Biochemist: The target is a glyoxalase/bleomycin resistance protein/dioxygenase from Paenibacillus.

Target sequence: MNLSMNWITLRVRDLEASLNFYHGILKLPIQRRFESRGRQIAMLGTEGQPKVELIQGSEPVLKAECGVSIGFEVESLDEAMAYLKSLGIPVARGPVAPNPRLRFFYILDPDCFEVQLAEHSD

Starting minibinder: GKEPPLDYEEVKAKADYLIALLKKDPDAFIAAVRKTAGPDGYGIIQHAMVQVKQNFDLNDPKIVEVYKALMKRAKKLLQ

Computed backbone of the complex, before any changes:
Amino acid sequence: MNLSMNWITLRVRDLEASLNFYHGILKLPIQRRFESRGRQIAMLGTEGQPKVELIQGSEPVLKAECGVSIGFEVESLDEAMAYLKSLGIPVARGPVAPNPRLRFFYILDPDCFEVQLAEHSD
Amino acid sequence: GKEPPLDYEEVKAKADYLIALLKKDPDAFIAAVRKTAGPDGYGIIQHAMVQVKQNFDLNDPKIVEVYKALMKRAKKLLQ
């Protein structure tokens, strides 16, 4: 059995707020929006890559530790950080360079879910 | 046109003021969060969310209430 990742689902309280974050700020393209079983759903990401699925529903359950984050590759971490700083958005964790070919930091989405932005280099 | 970038240190300073308020009076903090607005409002709320997540006990029911108020305001400021 060969698996490939299709999407990660985030249950969000306010779909428009999450779209303004993931699409408006982070520039993920909206692939689809639709309603299913009375719930508003959006799929974000580029063709041929895993998607972020946003499903409007109840408030996420707060935990002391979640253990999960969503990672995105960026072309330039310094440019991403400068862009977010220009919007007043703080780095929640990092930056970290565990080896010479990888740097990353984390920000929070509007439901305080951790989003990792990473740059691989040769 | 072009919107000028925010003053990051000023945004952070406003959030630090809110966190100082939280340490003294959580209900006053919640009230101030609900009134946070303007072009830097989302950034102020985001800085506060980071500090609460990092420095306060999310098992404390009062801090959970604080965190929920921050998330609610963040979503409103993004609409």

Structural biologist: All structures and binding effects here are predictions, not measurements, and may be mistaken.

Biochemist: What does K75S do in the binder's helix 4?

Structural biologist: Computed binding goes up. Lys75 reaches several target residues and forms a salt bridge with Asp111; serine instead hydrogen-bonds to the target's Arg13. Removing a positive charge beside that arginine may help. The mutation is carried forward.

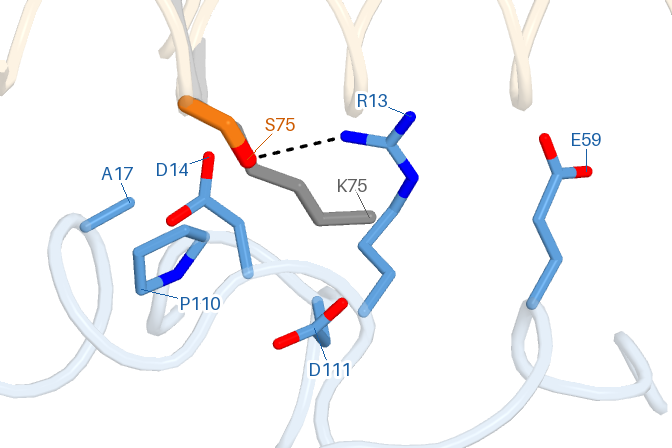
K75S near target Arg13, Asp14 and Asp111, with the old side chain gray, the new one orange and target residues blue. Only one of the repeated predictions is pictured each time, with dashes for its possible hydrogen bonds; a bond that most other predictions lack is treated as absent in the text.

Biochemist: And H47R, in helix 3?

Structural biologist: Computed binding drops sharply. Histidine hydrogen-bonds to the target's Gly88 backbone and rests against Pro90. Arginine may be too long there, but this variant cannot be placed reliably.

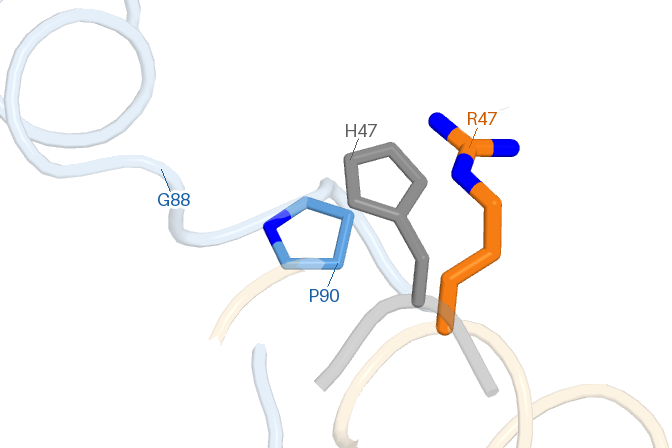
H47R beside target Gly88 and Pro90.

Biochemist: What about reversing a helix 4 charge with K68D?

Structural biologist: That is expected to be a much weaker binder. A salt bridge to the target's Glu59 gives way to one with Arg13, apparently a poor exchange, and binder Ser75 loses touch with target Asp14.

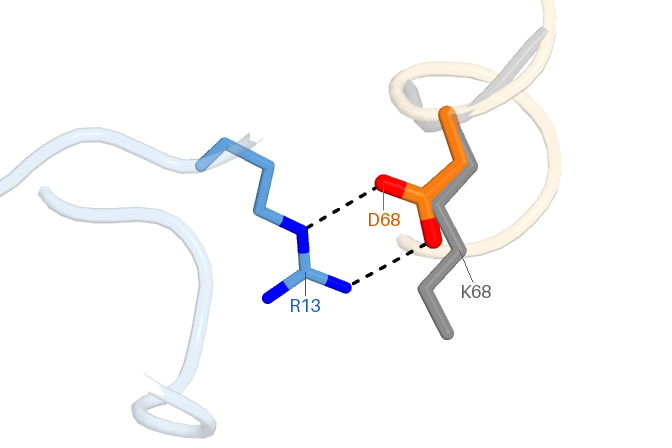
K68D near target Arg13, with the old binder laid onto the new pose.

Biochemist: How does L6E fare, in the opening loop?

Structural biologist: Computed binding falls steeply. Leucine lies against the target's Leu87 and makes a backbone hydrogen bond with Ser86. Glutamate keeps neither, probably because charge suits that nonpolar contact poorly. Binder His47 also loses its hydrogen bond.

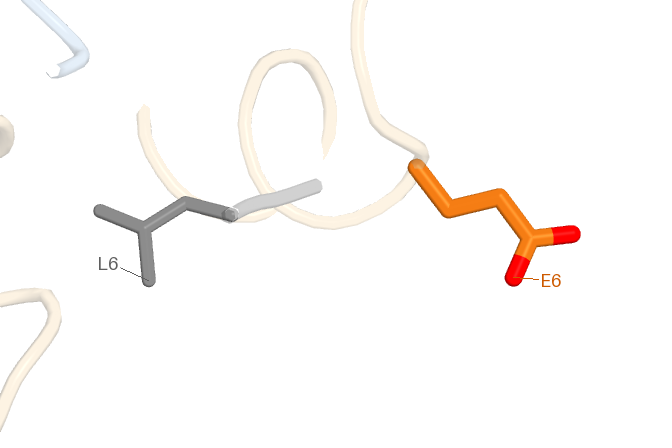
L6E, with the old binder laid onto the new pose and no target residue near enough to draw.

Biochemist: And M71R, in helix 4?

Structural biologist: Computed binding is essentially unchanged. Arginine gains a salt bridge with the target's Asp111 but gives up methionine's packing against Leu62 and Cys112, so the effects may cancel. Methionine stays.

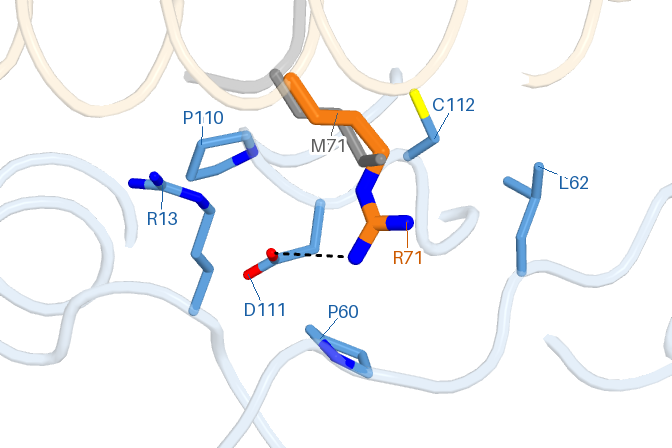
M71R among target Pro60, Leu62, Asp111 and Cys112.

Biochemist: What happens with Y8E/M71Y, in helices 1 and 4?

Structural biologist: Computed binding goes far down. Binder Tyr8 had covered target Lys85, Gly88 and Pro90, and binder Met71 the patch around target Leu62. The variant has no trustworthy placement, and neither mutation can be blamed alone.

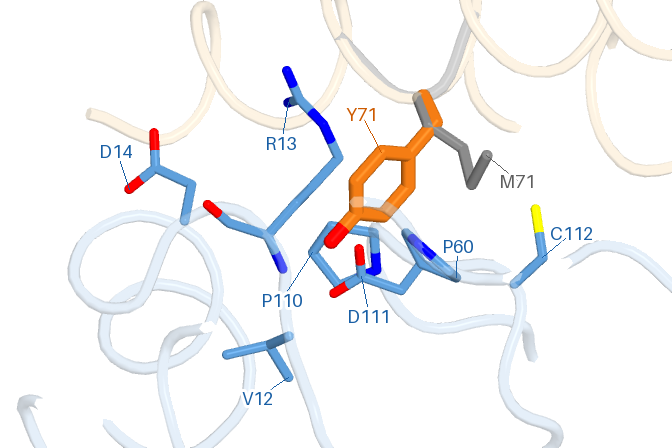
M71Y near target Pro60, Asp111 and Cys112, with the variant laid onto the earlier design's pose.

Biochemist: What about M49A, in helix 3?

Structural biologist: Computed binding holds about level. Methionine leans on the target's Cys112, whereas alanine only grazes it and Leu108. A new hydrogen bond from binder Gln46 to the target's Asp109 backbone may compensate. The mutation is not kept.

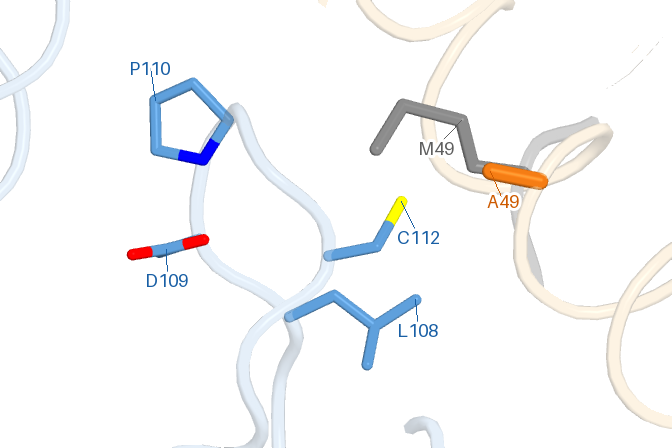
M49A beside target Leu108 and Cys112.

Biochemist: And E3L/Q79N, at the binder's two ends?

Structural biologist: This is expected to be a stronger binder, and becomes the best design so far. Position 3 makes no lasting contact either way. The shorter amide at 79 keeps glutamine's hydrogen bond to target Asp14 and adds others to Asn20 and the Ala17 backbone. That is suggestive, but neither mutation is tested alone.

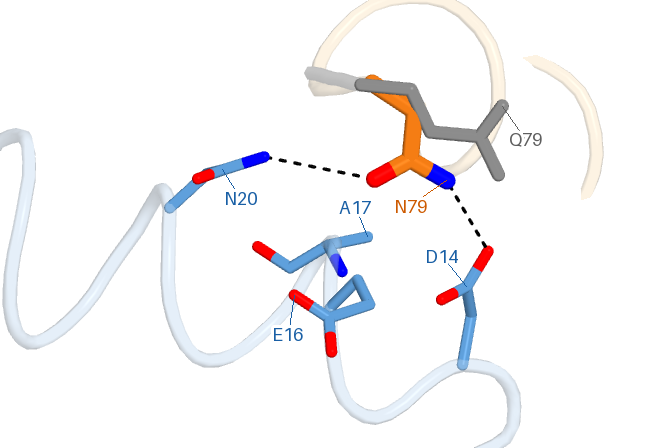
Q79N among target Asp14, Ala17 and Asn20.

Biochemist: How does K68D behave on this background?

Structural biologist: Computed binding goes down. Lys68 has no steady partner here, and aspartate again pairs with target Arg13. Binder Lys72 now sits near that arginine, so repulsion may contribute.

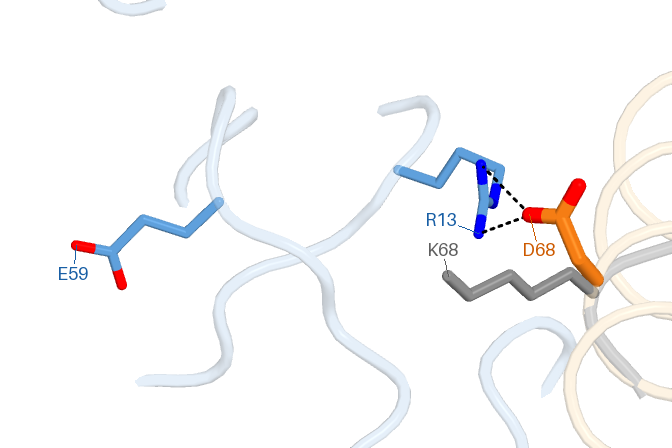
K68D near target Arg13 and Glu59.

Biochemist: What of Q54K/N79I, in helix 3 and the tail?

Structural biologist: A much weaker binder is expected. Lysine loses glutamine's hydrogen bond to the target's Ala92 backbone. Isoleucine still touches target Ala17, but its side chain cannot make asparagine's hydrogen bonds. Either loss could matter.

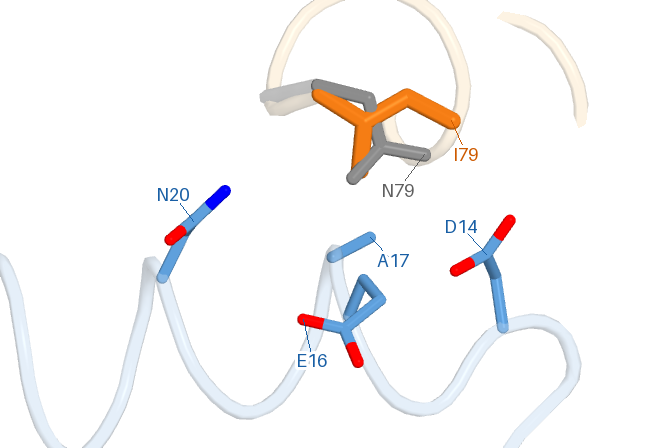
N79I among target Asp14, Ala17 and Asn20.

Biochemist: And Y67M, in helix 4?

Structural biologist: Computed binding rises, making this the best design so far. Both side chains sit against the target's Leu62 and Cys112. Flexible methionine may fit more comfortably, though the contacts don't explain the gain.

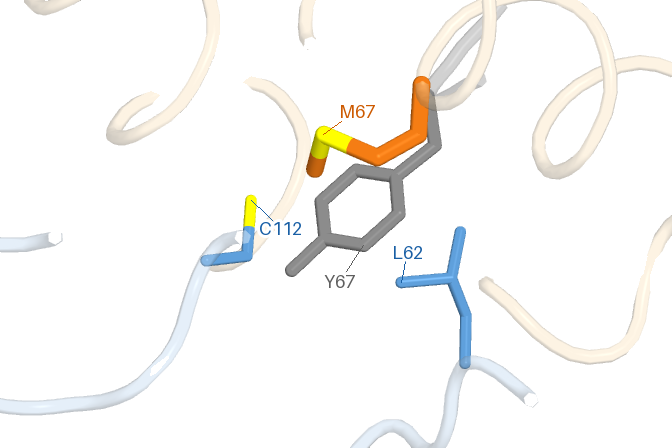
Y67M beside target Leu62 and Cys112.

Biochemist: What does Q46W do in helix 3?

Structural biologist: Computed binding goes down a long way. Tryptophan keeps the hydrogen bond to the target's Leu108 backbone and reaches Phe21 and Pro110, but binder Pro5 and Ala74 lose their contacts. Its bulk may shift the whole binder.

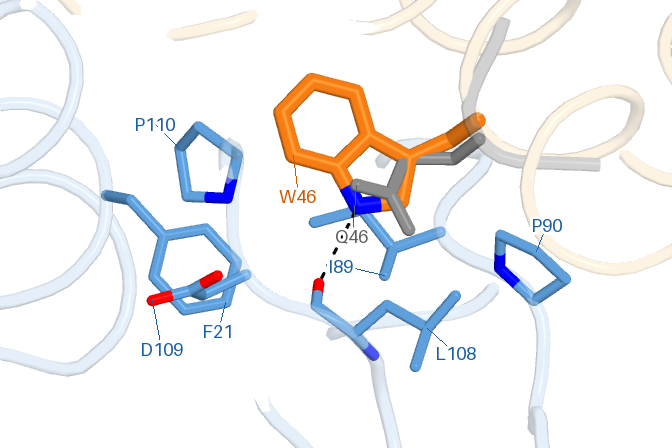
Q46W among target Phe21, Pro90, Leu108 and Pro110.

Biochemist: And K53I, further along that helix?

Structural biologist: It is expected to be a weaker binder. Lysine stretches across the target's Leu108 and Glu114, while isoleucine meets Cys112 instead. A long, positive side chain probably suits that partly acidic surface better.

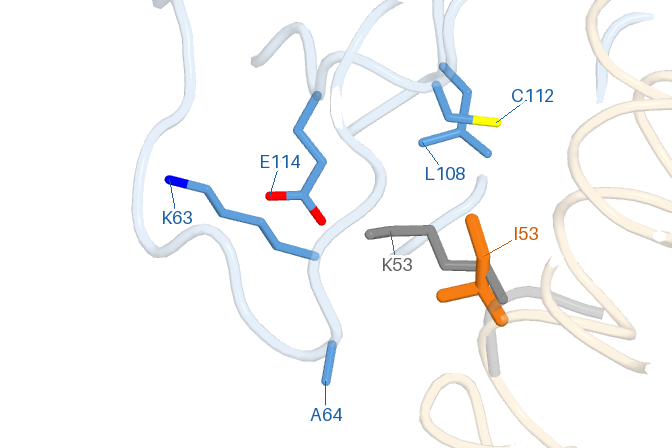
K53I near target Leu108, Cys112 and Glu114.

Biochemist: How about H47M?

Structural biologist: Computed binding declines. Methionine lies against the target's Gly88 and Pro90 but lacks histidine's hydrogen bond. Together with the arginine result, this suggests a preference for a compact polar ring.

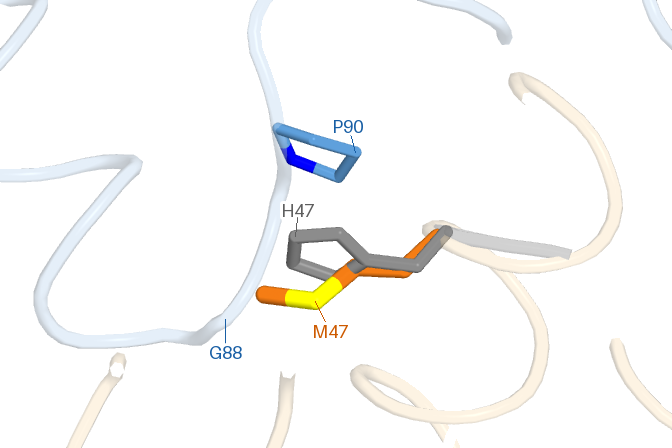
H47M beside target Gly88 and Pro90.

Biochemist: And Q46L/M71V?

Structural biologist: The pair lowers computed binding. Leucine preserves glutamine's packing but not its hydrogen bond to target Leu108, and the shorter valine no longer reaches target Leu62 or Cys112. Their shares cannot be separated.

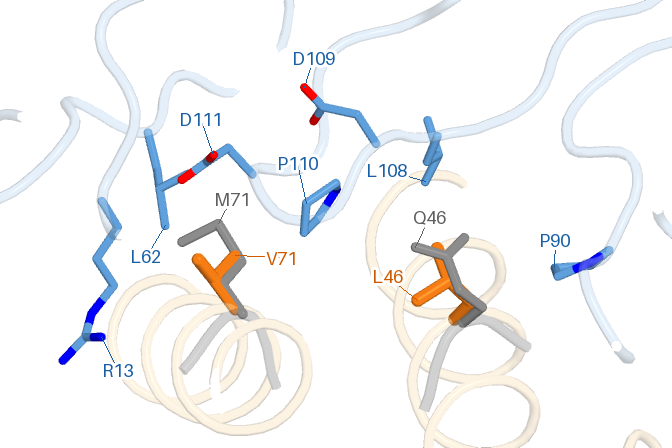
Q46L/M71V with target Leu62, Pro90, Leu108 and Asp111.

Biochemist: What does Q54V give?

Structural biologist: An expected weaker binder. Valine merely brushes the target's Ala92, and losing glutamine's hydrogen bond to that backbone is the likely cost.

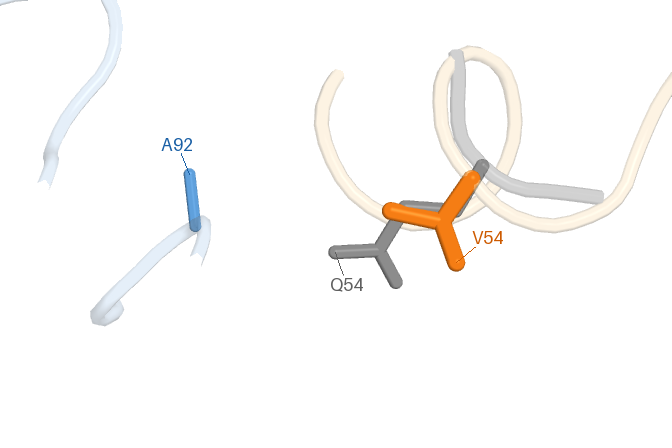
Q54V beside target Ala92.

Biochemist: What about G43Y, in helix 3?

Structural biologist: Computed binding plunges. Glycine hardly meets the target's Leu87 and Gly88; tyrosine presses on both and on Ile89. Binder Pro5, Tyr42 and Ala74 lose contacts, suggesting that the ring displaces existing packing.

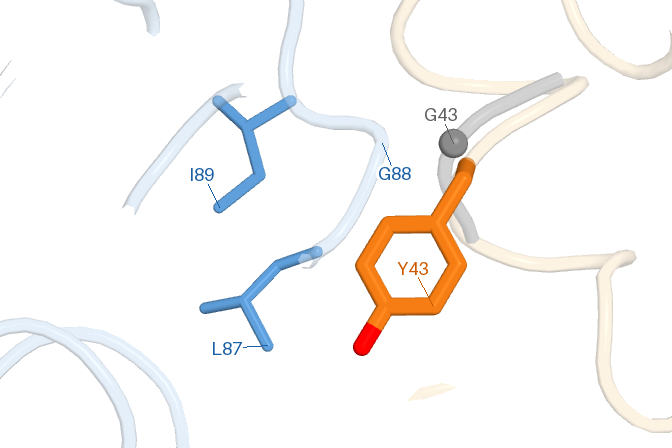
G43Y against target Leu87, Gly88 and Ile89.

Biochemist: And V11Q/K53I, in helices 1 and 3?

Structural biologist: This variant is expected to be a far weaker binder. Either residue at 11 only skims target Gly88, and isoleucine again misses target Glu114. Binder Leu6 also loses its hold. The drop exceeds that of K53I alone, so V11Q probably adds harm, at least in this pairing.

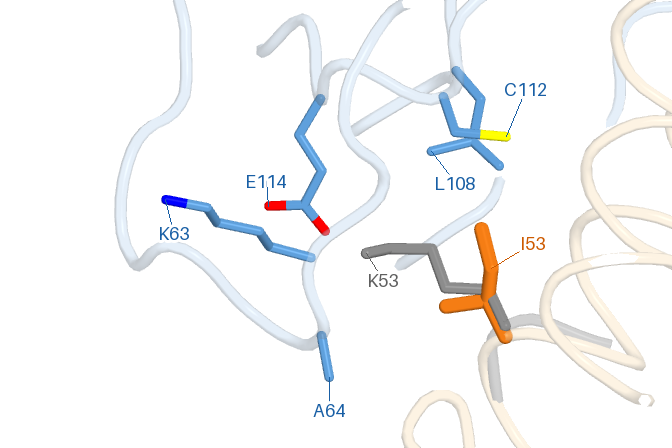
K53I with target Leu108, Cys112 and Glu114.

Biochemist: Which design is best overall?

Structural biologist: The one carrying E3L/Y67M/K75S/Q79N, with computed binding far above the start and a confidently predicted interface.

Final sequence: GKLPPLDYEEVKAKADYLIALLKKDPDAFIAAVRKTAGPDGYGIIQHAMVQVKQNFDLNDPKIVEVMKALMKRASKLLN

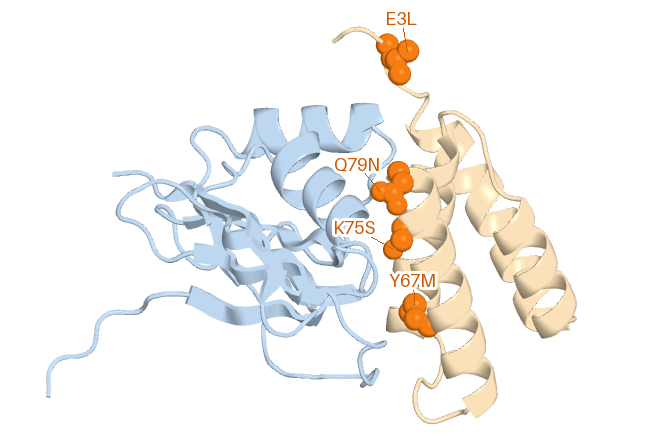
The final complex, with the target pale blue, the binder pale orange and side chains that differ from the start as orange spheres.

Biochemist: So what does this target want from a binder?

Structural biologist: The predictions favor hydrogen bonds from binder Gln46, His47 and Gln54 to the target's backbone at Leu108, Gly88 and Ala92. Around these they favor nonpolar packing: binder Leu6 on target Leu87, and binder Met67 and Met71 on target Leu62 and Cys112. Binder positions 53 and 68 do best with lysine, 75 with a small polar residue, and 79 probably with a short amide. Alanine at 49 and arginine at 71 are tolerated.

They disfavor bulky rings at binder positions 43 and 46, acids at 6 and 68, and giving up the hydrogen bonds to the target's backbone. Touching more target residues does not by itself raise computed binding.